# Redesigning a nanobody against TrmO, change by change

Target, TrmO from *Desulfuromonas* sp. (possibly one domain of it): MTYQLKPIGLIRTPYSTLDECPRNIEESGPVCRVIVNTEFKDALSGLDPGHRILILYWMDQASFSELILPSRKTGERKGIFALRTPQRPNPIGIAKVPIESIDGNCIYVKGLDCLDKTPLIDIKPTRRPS

Starting binder, a nanobody: QVQLVESGGGLVQAGGSLRLSCAASGRTSSIYAMGWFRQAPGKEREIVGAINLINDRTYYADSVRGRVTISRDYAQNTVYLQMNSLKPEDTAVYYCAAAQGLVVLGLVSESLFQYWGQGTQVTVSS

Backbone model:
Amino acid sequence: MTYQLKPIGLIRTPYSTLDECPRNIEESGPVCRVIVNTEFKDALSGLDPGHRILILYWMDQASFSELILPSRKTGERKGIFALRTPQRPNPIGIAKVPIESIDGNCIYVKGLDCLDKTPLIDIKPTRRPS
Amino acid sequence: QVQLVESGGGLVQAGGSLRLSCAASGRTSSIYAMGWFRQAPGKEREIVGAINLINDRTYYADSVRGRVTISRDYAQNTVYLQMNSLKPEDTAVYYCAAAQGLVVLGLVSESLFQYWGQGTQVTVSS
């Protein structure tokens, strides 16, 4: 039995190359669009501007070959699960950002750090489970 | 159900060019990536390149980088492999494959692909 991750949409950012991508998610950054495929549009019901959401996305250009890498900040070698590196078996990116607005199947947010046209995996609210 | 049919293989002189085609039919709306693989006699099948159908990003194996290009025709559900500066080492059966799930372009392997064509022979003479 094989399980497949289905993309549910696409993320639009102003970054066309990895060098242009910011190192961190910044809520003061440029407007980005989280576009959900029209077949899933009704699943956005209940999301409102001001709510914080988790956006899960697929860094399809990431590489992975080593389980231990140097930390970018300290140089200390750590296991990749103790790092936020995209160099991992499943290059899932996570962004926690407030919704600026919603128009149809498009959620507007600010300051995402991924390439333009990055596949969208999922969206979750953040008020639970903490 | 997705069917893949390769065409365009044949005999070509070293230094020449060839364009392979992969026509997809059936439930193609559930396909998110396509790849080209090849198998030379006595060797394991290897990736040649892949394309992410969501964003048209491509990946090419180091052995062919700079010599091949993957493109697609949306109207005909067809993916192409343009091969230039062909070498005798490129002699192989070339396979088109399609994936129903998300792939990492730099880590493409056969196990990510659920649908395969029958293959087309490419022979590069010296």
């Amino acid at each position: 039995m094989t399980y497949q991750l289905k993309p549910i949409g696409l993320i639009r950012t102003p970054y066309s190359t990895l060098d242009e991508c910011p190192r961190n998610i910044e809520e003061s950054g440029p407007v980005c669009r989280v576009i959900v495929n029209t077949e899933f549009k009704d699943a956005l019901s209940g999301l409102d501007p001001g709510h914080r959401i988790l956006i899960l996305y697929w860094m399809d250009q990431a590489s992975f070959s080593e389980l231990i890498l140097p930390s970018r900040k300290t140089g200390e070698r750590k296991g990749i699960f103790a790092l936020r590196t995209p160099q991992r078996p499943n290059p899932i990116g996570i962004a926690k950002v407030p919704i600026e607005s919603i128009d149809g199947n498009c959620i507007y947010v600010k300051g995402l750090d991924c390439l333009d046209k990055t596949p969208l995996i999922d969206i979750k609210p953040t008020r639970r489970p903490s | 159900q997705v069917q893949l049919v390769e065409s365009g293989g044949g005999l070509v002189q070293a230094g020449g060019s060839l364009r392979l085609s992969c026509a997809a039919s059936g439930r193609t709306s559930s396909i998110y990536a396509m790849g080209w693989f090849r198998q030379a006699p006595g060797k394991e099948r290897e990736i040649v390149g892949a394309i992410n159908l969501i964003n048209d990003r491509t990946y090419y194996a180091d052995s062919v980088r700079g010599r091949v290009t993957i493109s697609r025709d949306y109207a005909q559900n067809t993916v192409y492999l343009q091969m230039n500066s062909l070498k005798p080492e490129d002699t192989a059966v070339y396979y088109c494959a399609a994936a129903q799930g998300l792939v990492v372009l730099g880590l493409v392997s056969e196990s990510l692909f659920q649908y395969w064509g029958q293959g087309t022979q490419v022979t590069v003479s010296s």

TrmO is a methyltransferase that works on a modified adenosine in tRNA. The site studied here combines strand residues (G9, L10, W58, K117, T118, P119 and I121) with loop residues (Q4 to P7, D60 to A62, F64, P91, L115 and D116). Much of it is greasy, but it also carries charged residues, among them the acidic D60.

The nanobody reached it with its three variable loops, CDR1 to CDR3. Residues are numbered sequentially along each chain. In the starting model, Y32 in CDR1 packed on the target's K6 and P7. In CDR2, I54 lay against the target's P7 and P119, while N55 and R57 made polar contacts around its D60, D116 and K117. CDR3 supplied L102, V104 and L107 for greasy packing, along with several backbone hydrogen bonds.

Everything said here about structure and binding was computed; nothing was measured. Each variant was built on the best design so far, called the template, and replaced it only if it was predicted to be better.

## R57D and L107P

According to the structural model, R57D and L107P together sharply decreased binding to the target. In the template, R57 in CDR2 formed a salt bridge with the target's D60, packed on its Q61 and hydrogen-bonded to the backbone of its D116. L107 in CDR3 packed on the target's F64. The variant's pose was too uncertain to read new contacts. Aspartate would put a negative charge near D60's own, a likely source of trouble, but the pair was not separated. The starting design stayed the template.

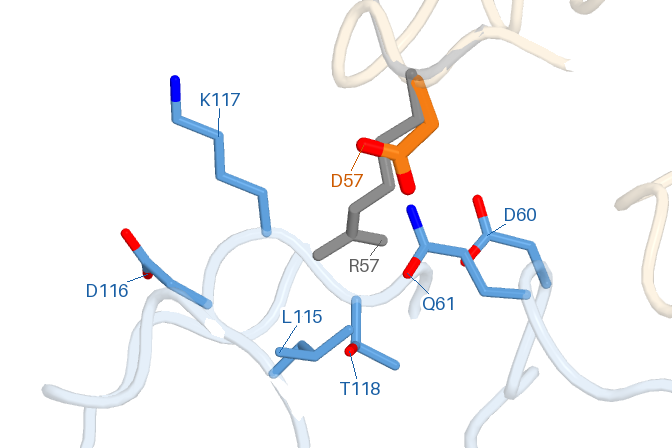
R57D laid onto the earlier design's pose, near the target's D60, Q61, L115, D116, K117 and T118; the old side chain is gray, the new one orange and the target's residues blue. These views use one predicted model apiece and draw its polar contacts as dashes; the description keeps to bonds found in a majority of the models.

## I54T and R57L

Where I54T and R57L were made together, the binder's predicted affinity slipped badly. I54, in CDR2, had packed on the target's P7 and P119, and R57 had held its salt bridge with D60. Threonine is smaller and more polar than isoleucine, and leucine has no charge to offer D60. Either loss could have hurt, and without a dependable pose the model could not say which mattered more. The template did not change.

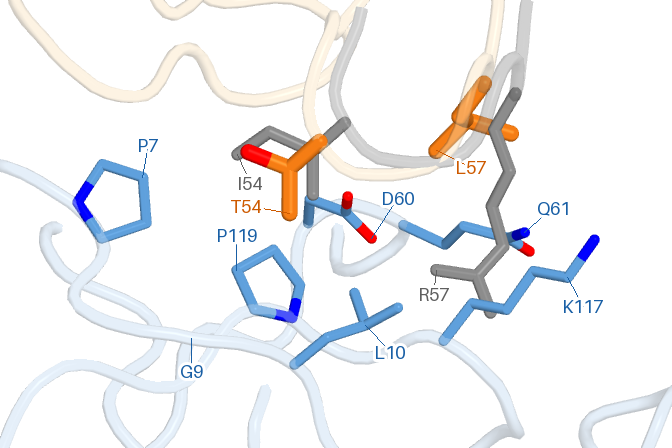
R57L and I54T, with the target's P7, G9, L10, D60, Q61, K117 and P119.

## N52L and L107P

Against the template, N52L with L107P was predicted to leave the binder about as good as before. N52, in CDR2, had hydrogen-bonded to the target's D60; L52 merely packed against that residue. In CDR3, P107 lost the packing on the target's F64. Meanwhile the unchanged I54 picked up packing on the target's L10, which may have offset some of the loss. With no predicted gain, the starting design was kept.

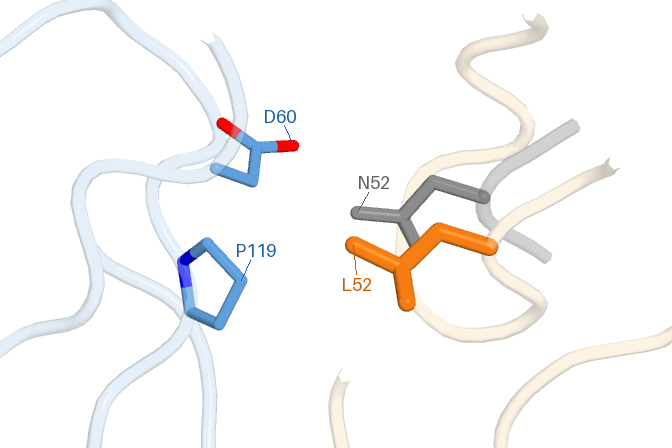
N52L, with the target's D60 and P119.

## R57Y and G101S

Taken together, R57Y and G101S were predicted to make a binder that holds the target less tightly than the template. R57 brought its charge and its contacts with the target's D60, Q61 and D116; G101, in CDR3, gave a backbone hydrogen bond to the target's Q4. No trustworthy pose emerged for the variant. Tyrosine is large enough to pack but cannot replace arginine's positive charge, which may be part of the explanation. The template stood.

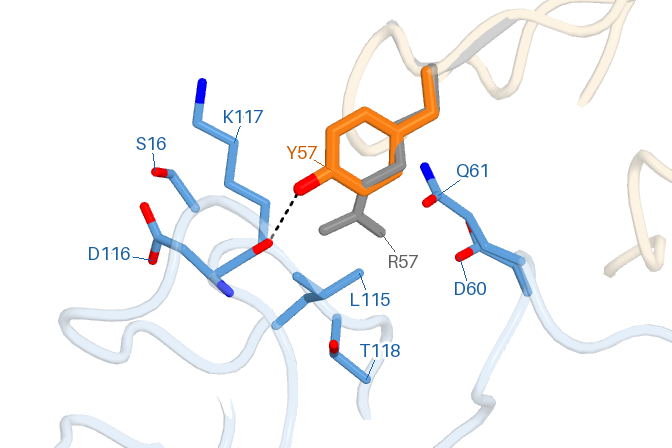
R57Y, with the target's S16, D60, Q61, L115, D116, K117 and T118.

## L102W

After L102W, the binder was predicted to bind far more loosely. L102 sat in CDR3, packing on the target's L5, P7, W58 and P119, while its backbone paired with that of L5. Tryptophan is also greasy, but far bulkier. The new pose was unreliable, so no clash can be pointed to; the likeliest inference is that a space suited to leucine could not take the larger ring system. The variant was dropped.

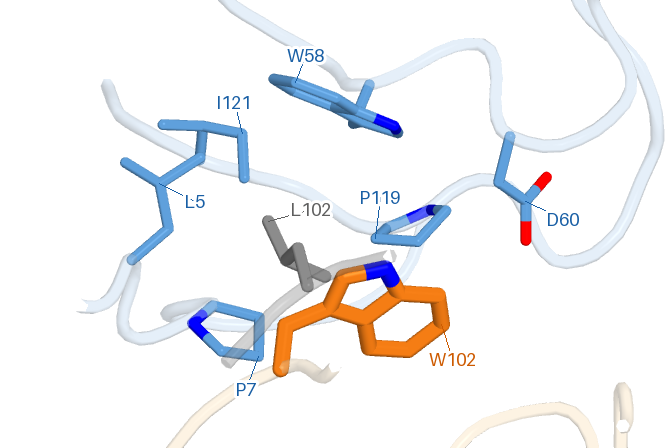
L102W, with the target's L5, P7, W58, D60, P119 and I121.

## A99S and V103I

According to the structural model, A99S and V103I together increased binding to the target. Both lie in CDR3. Neither A99 nor S99 made steady contact with the target, and residue 103 kept its backbone hydrogen bond to the target's W58. Nearby, L102 even lost its backbone pairing with the target's L5 and its packing on P119. The contacts therefore do not explain the predicted gain, and the two changes cannot be credited separately. This variant became the new template.

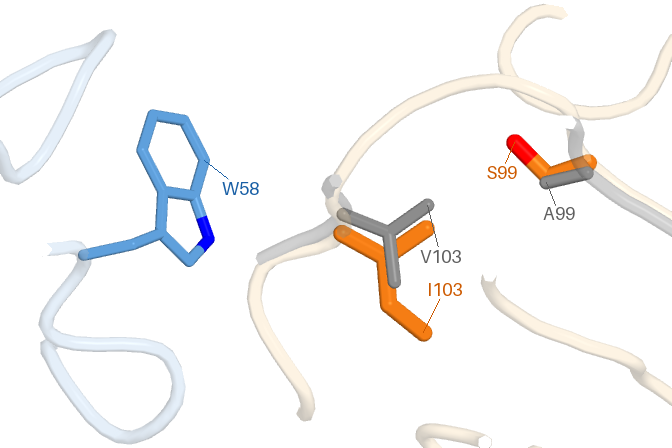
V103I and A99S, with the target's W58.

## L107Q

Where L107Q was made, the binder's predicted affinity was preserved. L107, in CDR3, had packed on the target's F64. Q107 made only slight contact with F64 and its neighbor S63. Trading a greasy side chain for a polar one weakened this patch of packing at little predicted cost, which suggests that it contributed only modestly. The template, with S99 and I103, was retained.

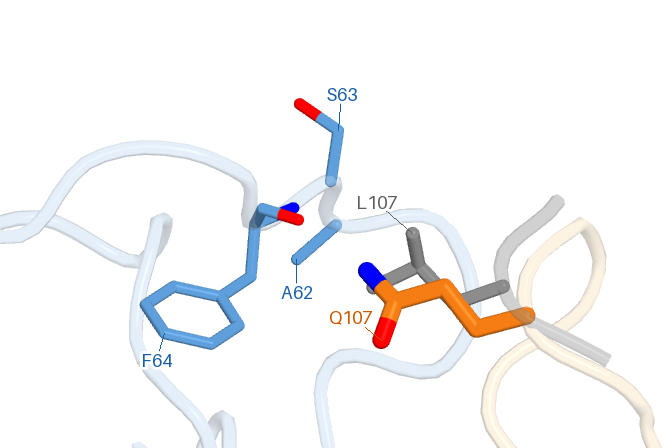
L107Q, with the target's A62, S63 and F64.

## Y32R

Against the template, Y32R was predicted to leave a poorer binder. Y32, in CDR1, had packed on the target's K6 and P7. R32 still packed on P7 but no longer on K6. Arginine and lysine are both positively charged, so mild repulsion, along with the loss of the aromatic ring, may account for the drop. The tyrosine stayed.

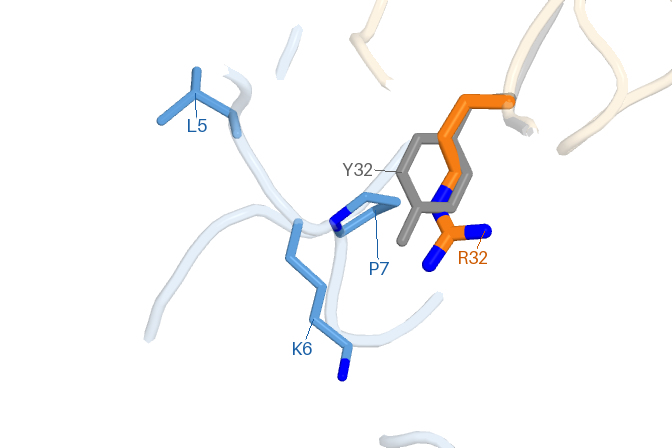
Y32R, with the target's L5, K6 and P7.

## Q100R

Taken alone, the Q100R variant was predicted to hold the target about as tightly as the template. Q100, in CDR3, packed on the target's Q4. R100 touched Q4 and T2 only lightly. Both of those target residues are uncharged, so arginine's new charge had no obvious partner there, which fits the absence of a predicted gain. The template kept its glutamine.

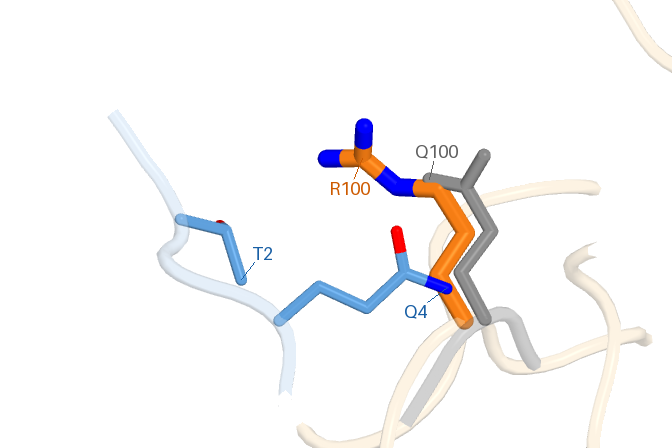
Q100R, with the target's T2 and Q4.

## R57G

After R57G, the binder was predicted to hold the target more loosely. Glycine has no side chain, so the salt bridge with the target's D60 and the hydrogen bond to the backbone of D116 both vanished, leaving only a faint touch on Q61. Elsewhere, S99 gained a hydrogen bond to the target's Q4, and L102 recovered its backbone pairing with L5 and its packing on P119, though Q100 lost its packing on Q4. Those gains apparently did not make up for the missing arginine, which remained in the template.

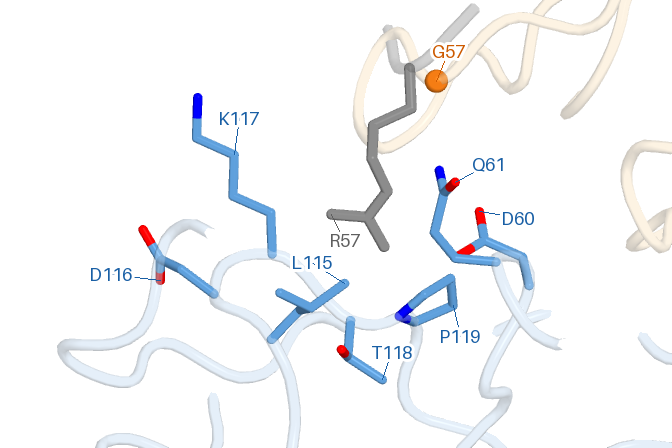
R57G, with the target's D60, Q61, L115, D116, K117, T118 and P119.

## G101S

According to the structural model, G101S left binding to the target essentially unaffected. In the template, the backbone of G101 hydrogen-bonded to the target's Q4; with serine there, residue 101 made no steady contact at all. That single bond was probably worth little. The change was not carried forward.

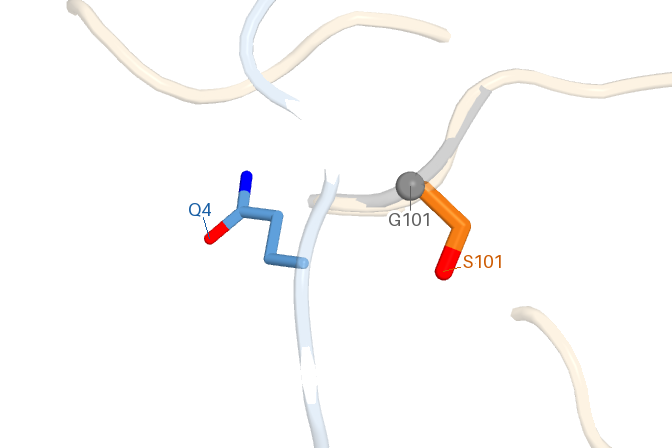
G101S, with the target's Q4.

## I54L and R57G

Where I54L and R57G were made together, the binder's predicted affinity slipped. L54 packed on the target's P7 and P119 just as I54 had. G57 again gave up the contacts with D60 and D116. The backbone hydrogen bond from G101 to the target's Q4 also disappeared. Since R57G alone had already been predicted to weaken binding, it may account for the result, and the pair says little about I54L itself. The template was unchanged.

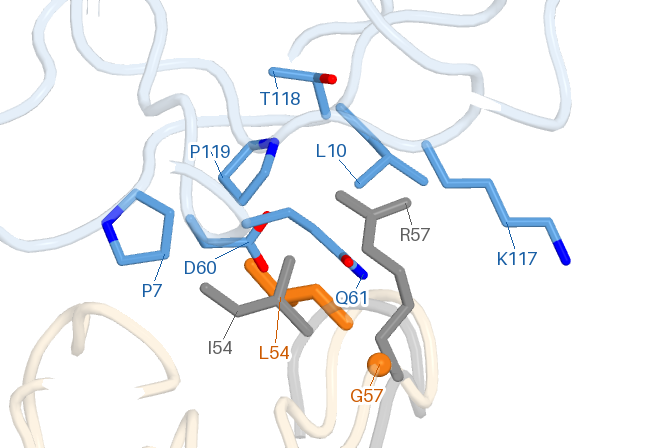
R57G and I54L, with the target's P7, L10, D60, Q61, K117, T118 and P119.

## R57S

Against the template, R57S was predicted to leave the binder a poorer one. Serine kept some polarity, hydrogen-bonding to the target's Q61, but lost the salt bridge with D60 and the bond to the backbone of D116. L102 again regained its contacts with L5 and P119. A short, neutral side chain seems unable to replace a long, positively charged one here. R57 stayed in place.

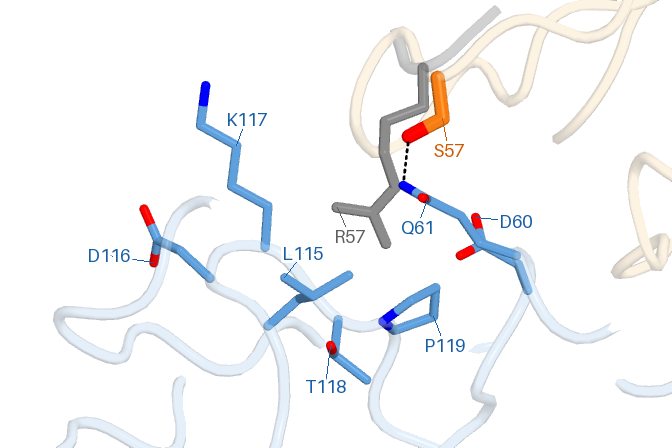
R57S, with the target's D60, Q61, L115, D116, K117, T118 and P119.

## N55R and V104I

Taken together, N55R and V104I were expected to give a binder that holds the target less tightly than the template. In CDR2, N55 had hydrogen-bonded to the target's D60 and to the backbone of K117, while also packing on K117. In CDR3, V104 had packed on the target's W58 and P91. The variant's pose was not dependable. Arginine's bulk and positive charge beside K117 could have been unwelcome, but V104I may have contributed too. Neither was adopted.

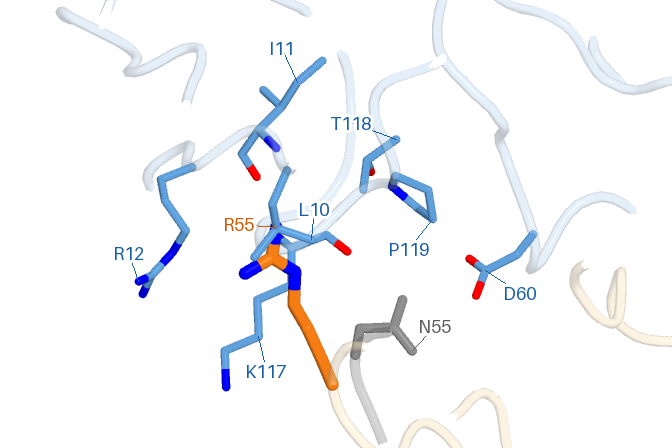
N55R laid onto the earlier design's pose, with the target's L10, I11, R12, D60, K117, T118 and P119.

## R57Y

After R57Y, now made without G101S, weaker binding was again predicted. This time the pose could be read. Y57 still packed on the target's Q61 and still hydrogen-bonded to the backbone of D116; what it lost was the salt bridge with D60. That makes the missing positive charge the natural suspect, although Q100 also lost its packing on the target's Q4. The arginine was kept.

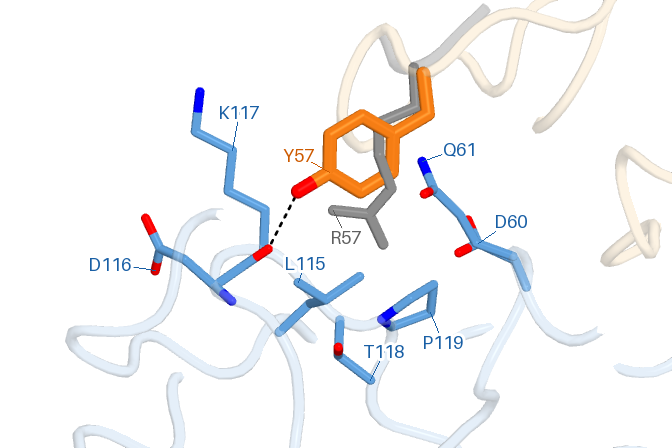
R57Y, with the target's D60, Q61, L115, D116, K117, T118 and P119.

## I103S

According to the structural model, I103S decreased binding to the target. The backbone hydrogen bond from residue 103 to the target's W58 survived the change of side chain. The backbone bond from G101 to Q4 was lost, but G101S had lost it too at no clear predicted cost. The remaining suspect is the swap of a bulky, greasy side chain for a small, polar one, though the contacts do not show how it matters. I103 remained.

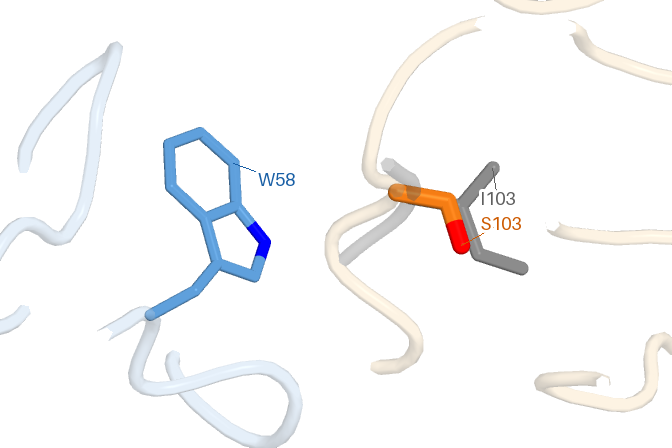
I103S, with the target's W58.

## N52Q

Where N52Q was made, the binder's predicted affinity climbed. Glutamine is one carbon longer than asparagine but carries the same polar group, and it kept the hydrogen bond to the target's D60. Around it, I54 gained packing on the target's L10, and L102 regained its backbone pairing with L5 and its packing on P119; G101 lost its bond to Q4. The extra length, with polarity intact, may have let the neighboring greasy contacts settle. Q52 joined S99 and I103 in the template.

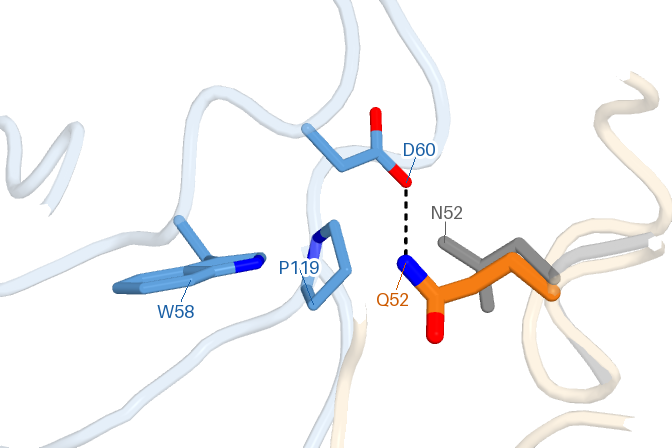
N52Q, with the target's W58, D60 and P119.

## L112D

Against the template, L112D was predicted to leave a better binder. L112, late in CDR3, had only grazed the target's Q4, and D112 made no steady contact. The interface contacts therefore offer no explanation for the gain. The change was carried forward.

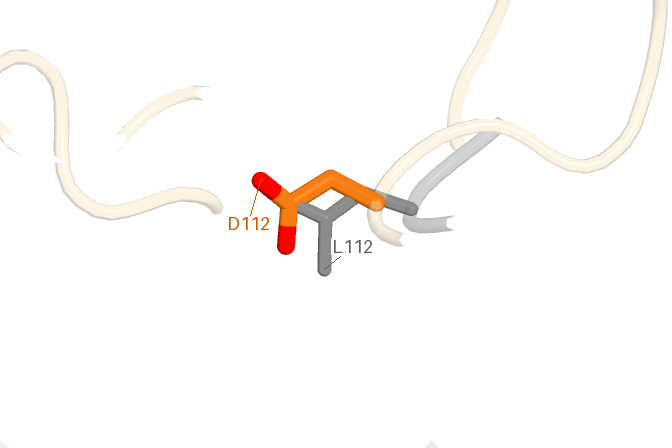
L112D, with no target residue close enough to be drawn.

## The best design

The best design overall was this last one, carrying N52Q, A99S, V103I and L112D. It was predicted to be a far better binder than the starting nanobody, with moderate confidence in its modelled interface.

Final binder: QVQLVESGGGLVQAGGSLRLSCAASGRTSSIYAMGWFRQAPGKEREIVGAIQLINDRTYYADSVRGRVTISRDYAQNTVYLQMNSLKPEDTAVYYCAASQGLIVLGLVSESDFQYWGQGTQVTVSS

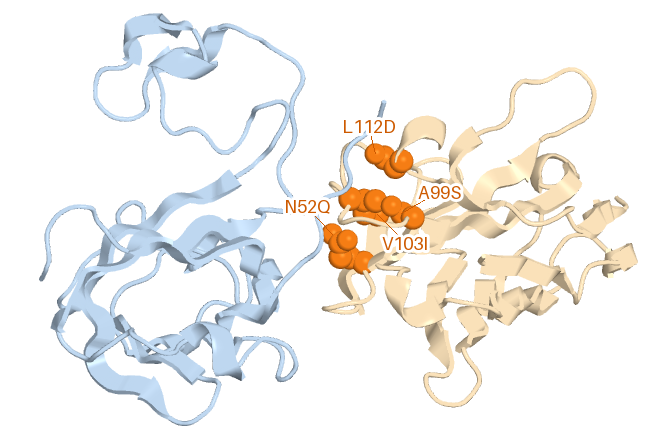
The whole final complex, with the target pale blue, the binder pale orange and the side chains that differ from the start shown as orange spheres.

## What this target wants from a binder

The predictions favor a long, positively charged side chain at binder position 57. Every replacement tried there, whether negative, greasy, aromatic, small or absent, came with a predicted loss, though aspartate and leucine were tested only alongside other changes. The salt bridge with the target's D60 looks like a good reason, with one caution: the final model shows R57 packing on the target's Q61 and L115 and bonding to the backbone of D116, but no longer shows that salt bridge.

At position 52, a polar side chain that reaches D60 is favored, and glutamine looked better than asparagine. Position 102 calls for a greasy side chain of leucine's size, not tryptophan's bulk, to fit among the target's P7, W58 and P119. Position 32 favors an aromatic ring over a positive charge beside K6, and position 103 favors isoleucine over serine.

I54, N55 and V104 make sensible contacts worth keeping, but the evidence is weaker because their changes were never tested alone. Positions 100, 101 and 107 seem more forgiving: the single changes tried there made little predicted difference. The gains that came with A99S and V103I, and with L112D, are reminders that a predicted improvement need not show up as a new contact with the target.